# A minibinder for a toxin-activating lysine-acyltransferase

Our target is the toxin-activating lysine-acyltransferase of Thaumasiovibrio subtropicus.

Target sequence: DERVTCEEARLCELAKLIKVCTLEKKRAIISVRSVVKWLEPAVNHCQYLLLKGPYDRYDTGYVTWAWVDETTLKSYESDDRFYPHDSCWNEGNNLIILDVCIPFDLKFHLKKLFKLKKKIFENDINSVSYILRDSKGKVTWCKKWTKN

Starting binder sequence: MSESQRREDARRIREMLAVLDAALARAEEPAPSPEAREDRNYRALTAHFGYNSPALNAIRRALRRHGVTLSGVLATGWDEAERLAERLER

Structure prediction before any mutation:
Amino acid sequence: DERVTCEEARLCELAKLIKVCTLEKKRAIISVRSVVKWLEPAVNHCQYLLLKGPYDRYDTGYVTWAWVDETTLKSYESDDRFYPHDSCWNEGNNLIILDVCIPFDLKFHLKKLFKLKKKIFENDINSVSYILRDSKGKVTWCKKWTKN
Amino acid sequence: MSESQRREDARRIREMLAVLDAALARAEEPAPSPEAREDRNYRALTAHFGYNSPALNAIRRALRRHGVTLSGVLATGWDEAERLAERLER
């Protein structure tokens, strides 16, 4: 059954992302339900990147993102508990970097992320947003670029 | 906008509506919340078309050309999408 096979492939990719989460202590204590809700839309939309360090046999990092409309972007910026519904992940020209998990080899991975950033900026985009939050949802760091 | 583009957009929207109507007709009970309804409807579309498929993305683009998002249609019901298709078909 081709649908079962496609579903199995997506579950395998999700499992890889979940394994990477366990490498950070803060993420490892989050409920499985929450982790799945957080990561599964990225897999479903193919809007994630798994990262492997120079000497690793397995993936040890990841990045996820969504392309959202202005309404979803405003909700994300204004509501500490907001997370885009699965249907919102490919609806606009506003890029949200939703999660970055790179516990090892950060400098090595920044080179790869610069290439991804360059390719993204070659598209017609309105903004790029990256907001970090603590376990209570409070913003601890944010960066936003808006096309002028 | 050309007449042929309007007709193609209407066709894409009708394709989406047919899938949603069929899923509603097969539902044995109402969704327990608006969020559950939106989830069920999106799953019907992705089960039929696939995630990020050419067909589903064409539907997103057809709606977007007329100021409508797929997520908005799913959140509020699809009467507005039906009215849009009717306008485009005239």

Every structure and binding outcome here is computed, with nothing measured.

## Helix 2 and the loops

We begin with Glu38→Phe in the binder's second helix. The predicted interaction loses a great deal of strength against the starting design. Glu38 rests against the target's His85 and hydrogen bonds to its Ser87, while the variant has no reliable docking arrangement. A bulky ring that cannot make that bond may suit this polar spot poorly.

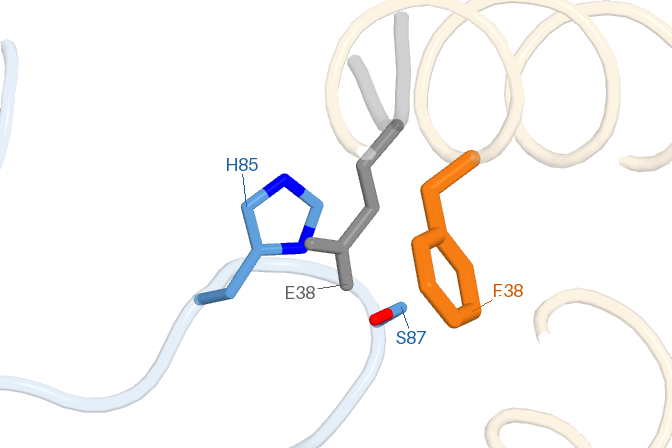
Glu38→Phe near His85 and Ser87, with the old side chain in gray, the new one in orange and target residues in blue. Each close-up shows one of several predicted models, with close polar atoms joined by dashes; the text goes by what most predictions agree on, which may be fewer bonds.

Next is Tyr51→Asn, in the loop after helix 2. Predicted binding falls far short of the starting design, still our current lead. The tyrosine lies against the target's Asn44. With asparagine, the binder cannot be placed with confidence, which suggests that a small amide is no substitute for the ring's broad surface.

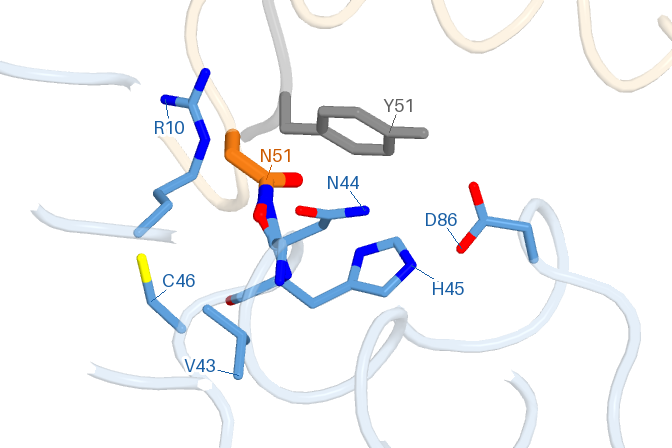
Tyr51→Asn with target residues including Asn44, His45 and Asp86.

Now take Thr69→Asn, in the loop before helix 4. Computationally, this binder compares very unfavorably with the current lead. The threonine only grazes the target's Asp69 and Glu91, and the variant's position is uncertain. Such light contacts don't explain so large a loss.

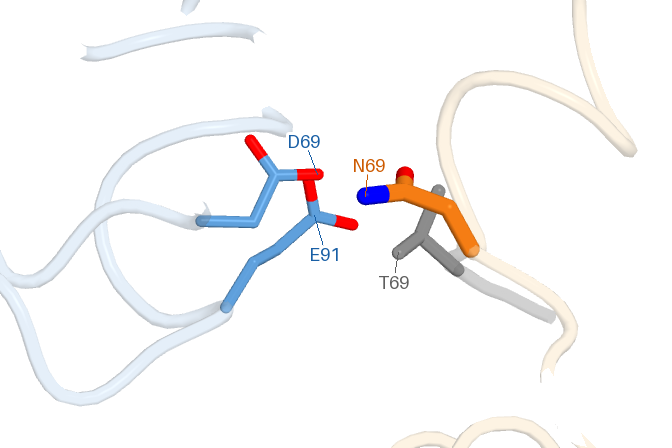
Thr69→Asn, laid onto the earlier design's pose, beside the target's Asp69 and Glu91.

## Helices 3 and 4, facing Asn90 and Glu91

With Arg60→Gln in helix 3, predicted affinity decreases. The arginine hydrogen bonds to the backbone of the target's Ser87 and forms a salt bridge with its Glu91. Glutamine is shorter and neutral, and no dependable complex emerges. Losing the charge pair is a likely cause.

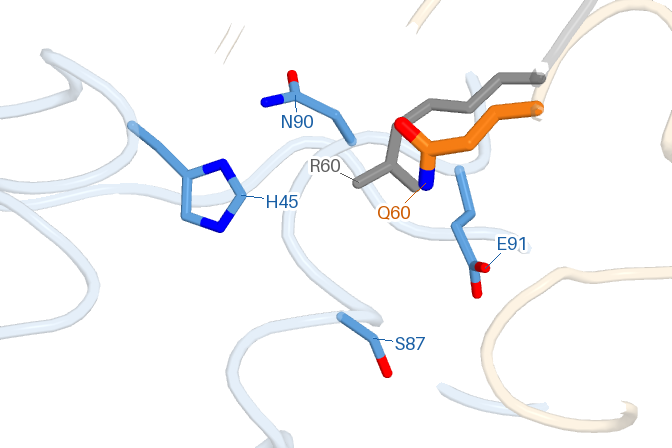
Arg60→Gln with the target's His45, Ser87, Asn90 and Glu91.

If we introduce Asn57→Met, one turn earlier in that helix, the predicted verdict is improvement. The asparagine hydrogen bonds to the target's Asn90, whereas methionine simply nestles against it. Perhaps a flexible, nonpolar chain gains more here than a polar bond that must compete with water. This variant becomes the current lead.

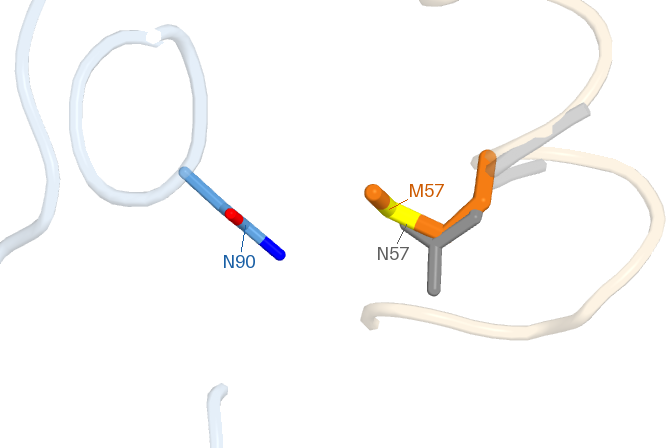
Asn57→Met beside the target's Asn90.

Building on Met57, we try Leu70→Asp in helix 4. The modelled interaction is much weaker than the current lead's. Leu70 hydrogen bonds to the target's Glu91 through its backbone, which aspartate could also do in principle, yet the variant finds no convincing placement. A negative charge near Glu91 may be unwelcome, or the leucine may help hold the helix in position.

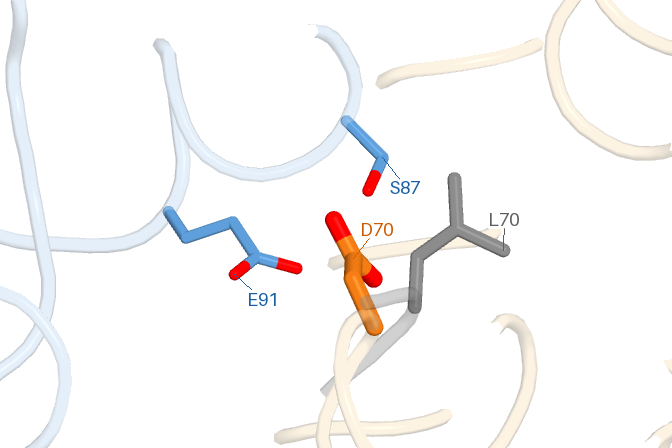
Leu70→Asp, laid onto the earlier design's pose, with the target's Ser87 and Glu91.

## The surface around His45 and His85

Back in helix 2, we come to Tyr42→Thr. Predicted binding badly underperforms the current lead. The tyrosine hydrogen bonds to the target's His45 and lies across His45, Asp86 and Ser87, linking separate stretches of the target chain. Threonine keeps a hydroxyl but probably lacks the reach, and we get no trustworthy complex.

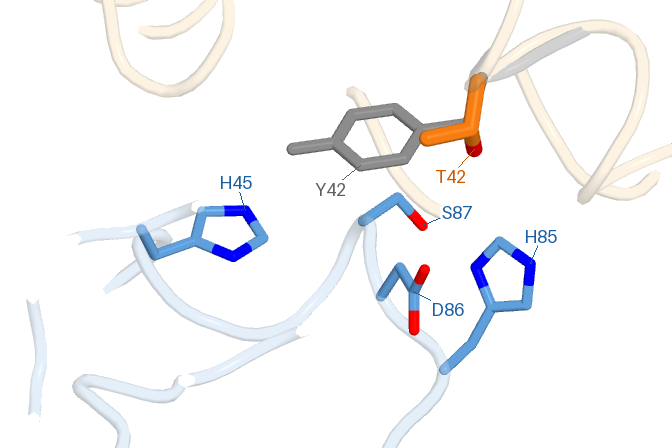
Tyr42→Thr, laid onto the earlier design's pose, with the target's His45, His85, Asp86 and Ser87.

In the same helix, the binder carrying Asp39→Ser is computed to bind comparably to the current lead. Serine hydrogen bonds to the target's His85 just as aspartate does, so the negative charge seems dispensable. Elsewhere, the binder's Arg60 picks up contact with the target's Asn90, while its Ser71 loses touch with Cys88. We keep Asp39.

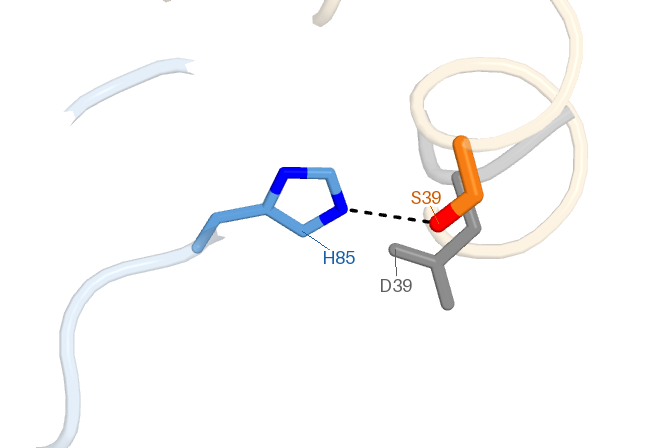
Asp39→Ser beside the target's His85.

Returning to the loop with Tyr51→Thr, we see predicted affinity drop sharply. In the current lead, this tyrosine hydrogen bonds to the target's Asn44 and covers both Asn44 and His45. With threonine, the docking is unresolved. As with asparagine, a short polar side chain apparently cannot do the ring's job.

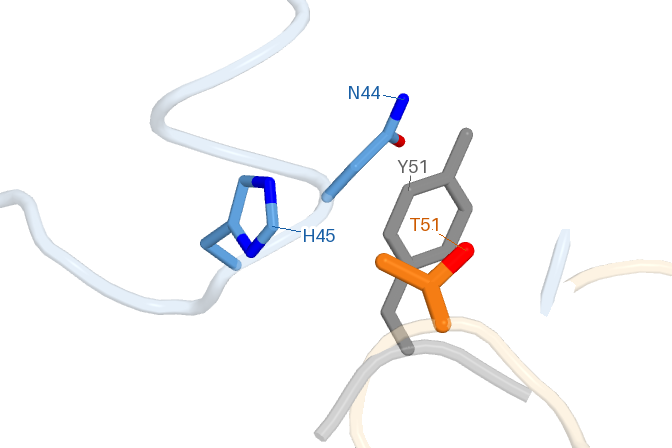
Tyr51→Thr with the target's Asn44 and His45.

If we make Glu38→Gln in helix 2, the prediction is better binding. In the current lead, Glu38 still touches the target's His85 but has lost its hydrogen bond to Ser87. Glutamine makes both contacts, and the binder's Arg60 also settles against the target's Asn90. A neutral amide of similar size may sit more comfortably near the target's acidic Asp86. The current lead now carries Gln38 and Met57.

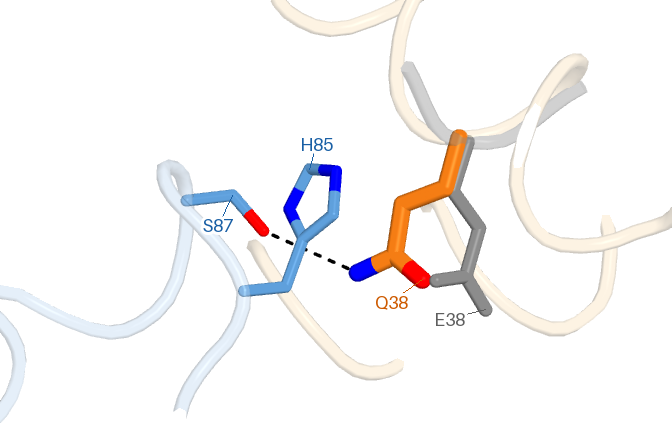
Glu38→Gln with the target's His85 and Ser87.

## From the acidic patch across to Asn44

Our next replacement is Ser71→Arg in helix 4. The predicted interaction loses much of the current lead's strength. Serine fits against the target's Ser87 and Cys88 and hydrogen bonds to Glu91 through both backbone and side chain. Arginine keeps the backbone bond and the Cys88 contact, reaches the target's Thr71, and forms salt bridges with its Asp69 and Glu91.

That looks attractive, but the serine's side-chain bond and Ser87 contact disappear, as does the bond from the binder's Tyr51 to the target's Asn44. The longer chain may shift how the binder sits, though the contacts don't fully explain the loss.

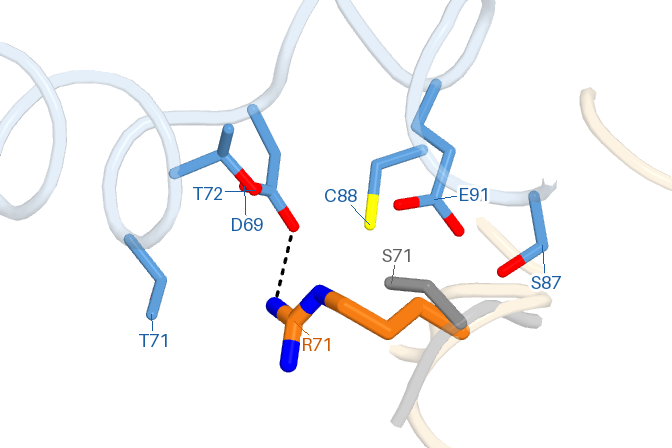
Ser71→Arg with target residues including Asp69, Thr71, Cys88 and Glu91.

Now we combine Gln38→Thr, Asn52→Gln and Met57→Tyr. This variant's predicted binding falls well below the current lead's. Thr38 still touches the target's His85 but misses Ser87. In the loop, Asn52 links the target's His45 backbone to Asn90, whereas the longer Gln52 bonds to the backbone of Val43 and Asn44. Tyr57 only brushes His45 and Asn90.

The binder's Tyr42 also leaves His45, gaining contacts with His85 and Asp86, and its Tyr51 loses the Asn44 bond. The network seems to have slipped, but we cannot blame any single replacement.

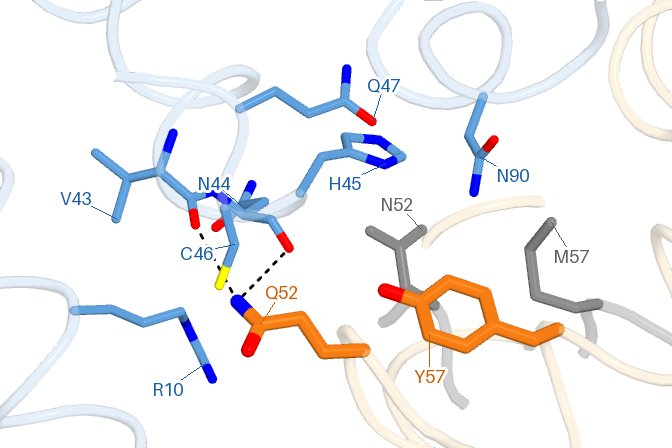
Asn52→Gln and Met57→Tyr with target residues including Val43, Asn44, His45 and Asn90.

Consider Arg60→Lys in helix 3. Computationally, it binds less favorably than the current lead. Arginine bonds to the backbone of the target's Ser87 and Asn90 and pairs with Glu91, while lysine here engages only Asn90. The binder's Tyr51 gains a bond to the target's Asp86, but its Arg64 loses one to the Glu91 backbone. Keeping the charge seems insufficient when the salt bridge doesn't form.

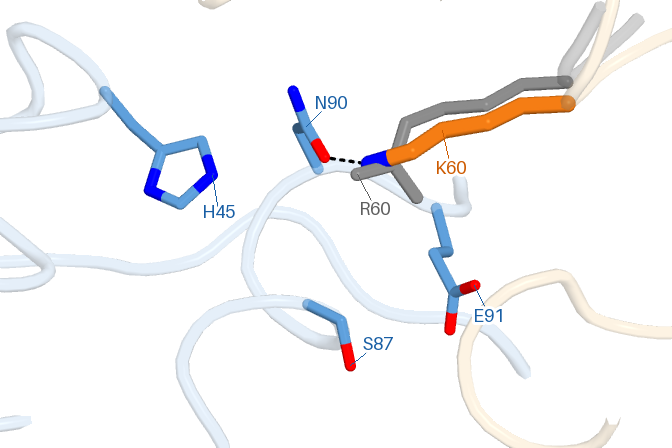
Arg60→Lys with the target's His45, Ser87, Asn90 and Glu91.

With Tyr51→Pro in the loop, predicted affinity goes down. Proline touches the target's Arg10 and Asn44, but gives up the tyrosine's Asn44 hydrogen bond and His45 contact. The binder's Tyr42 also loses His45, and its Asn52 loses the bond to Asn90, although Arg64 finds the target's Gly92 and Asn93. The penalty is milder than with asparagine or threonine, perhaps because proline's ring preserves some packing.

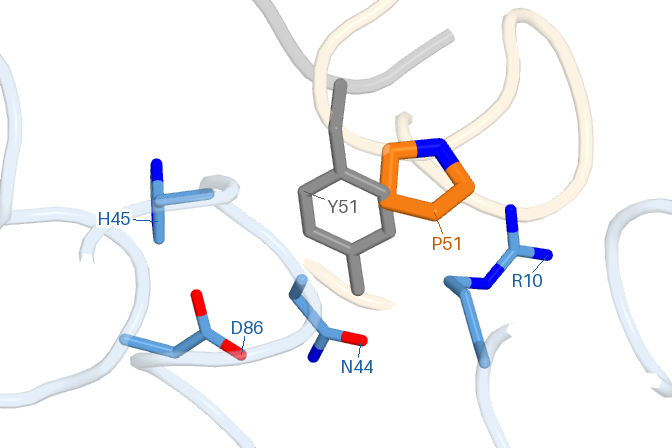
Tyr51→Pro with the target's Arg10, Asn44, His45 and Asp86.

If Asp39→Leu goes into helix 2, the predicted verdict is severe impairment. The hydrogen bond to the target's His85 disappears, and leucine leans against the charged Asp86 instead. The binder's Tyr51 also loses its bond to Asn44. Since serine is tolerated, we can infer that this position needs a small hydrogen-bonding group more than it needs a charge.

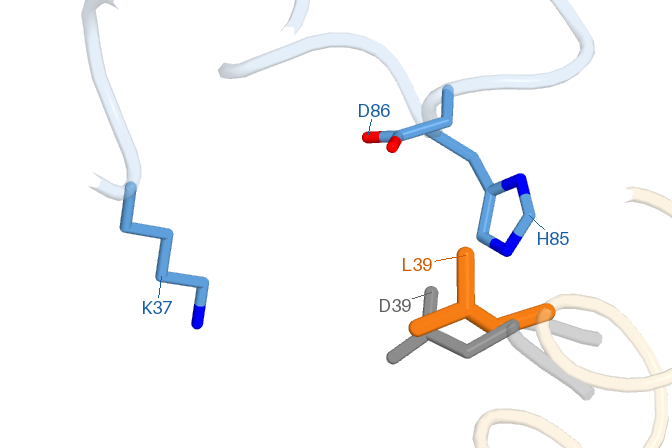
Asp39→Leu with the target's Lys37, His85 and Asp86.

## Around Glu91 and the target's Asp69

Here we combine Gln38→Arg, Arg60→Glu and Thr69→Leu. The modelled interaction is far weaker than the current lead's. Arg38 keeps the target's His85 but loses the Ser87 bond. Glu60 puts a negative charge beside the target's Glu91, where arginine makes a salt bridge. Leu69 adds Glu91 to the threonine's contact with the target's Asp69. Both binder tyrosines, 42 and 51, lose His45. Charge repulsion is a plausible contributor, but this variant cannot separate the effects.

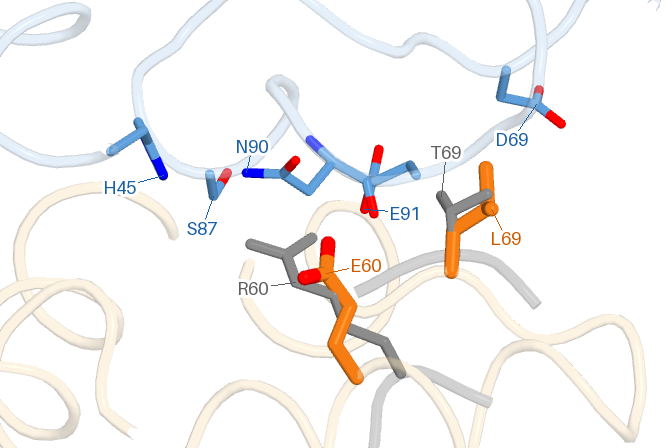
Arg60→Glu and Thr69→Leu with target residues including Asp69, Asn90 and Glu91.

Now we put together Arg60→Lys, Ser71→Arg and Leu74→Val. Predicted binding outperforms the current lead. Lys60 gives up arginine's Ser87 bond, but this time keeps both the Asn90 backbone bond and the Glu91 salt bridge. Arg71 trades serine's Ser87 contact and side-chain bond for a salt bridge with the target's Asp69. It lies along the target's Thr71, Cys88 and Glu91, retaining the Glu91 backbone bond. Val74, like leucine, hardly reaches Ser87.

Elsewhere, the binder's Tyr51 keeps Asn44 and adds a bond to Asp86, and its Thr69 bonds to the target's Asp69. The binder's Met57 loses its Asn90 contact, and Arg64 its Glu91 bond. Lys60 and Arg71 each hurt alone, so their effects depend on context. Perhaps they share the acidic patch well, or the smaller valine makes room. Valine is never tested alone, so the credit belongs to the combination, which we carry forward.

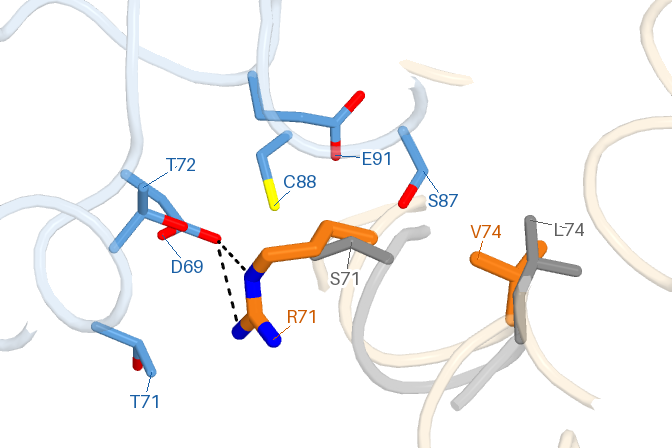
Ser71→Arg and Leu74→Val with target residues including Asp69, Thr71, Ser87 and Glu91.

## What this target wants from a binder

That last variant is our best overall, carrying Glu38→Gln, Asn57→Met, Arg60→Lys, Ser71→Arg and Leu74→Val. It is predicted to bind far better than the starting design, with a confidently modelled interface.

Final binder sequence: MSESQRREDARRIREMLAVLDAALARAEEPAPSPEARQDRNYRALTAHFGYNSPALMAIKRALRRHGVTLRGVVATGWDEAERLAERLER

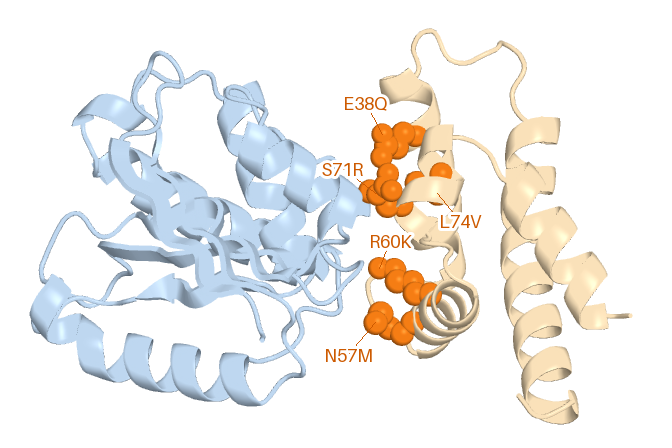
The final complex, with the target in pale blue, the binder in pale orange and side chains that differ from the start as orange spheres.

The predictions favor tyrosines at binder positions 42 and 51, whose rings and hydroxyls cover the target's Asn44, His45 and Asp86. Between these patches, the binder's Asn52 links the target's His45 to Asn90. Facing His85 and Ser87, they favor glutamine at 38 and a small hydrogen-bonding residue, aspartate or serine, at 39. Methionine is preferred to asparagine at 57, although its direct contact does not persist.

At the target's acidic Asp69 and Glu91, they favor positive side chains placed to form salt bridges: Arg60 alongside Ser71, or better, Lys60 and Arg71 together with Val74. The binder's Thr69 and Leu70 are best kept.

The predictions argue against shrinking either tyrosine, putting bulky nonpolar residues at 38 or 39, removing the positive charge at 60, or bringing a negative one near Glu91. They also warn against judging a new salt bridge in isolation, since its value here depends on the residues around it.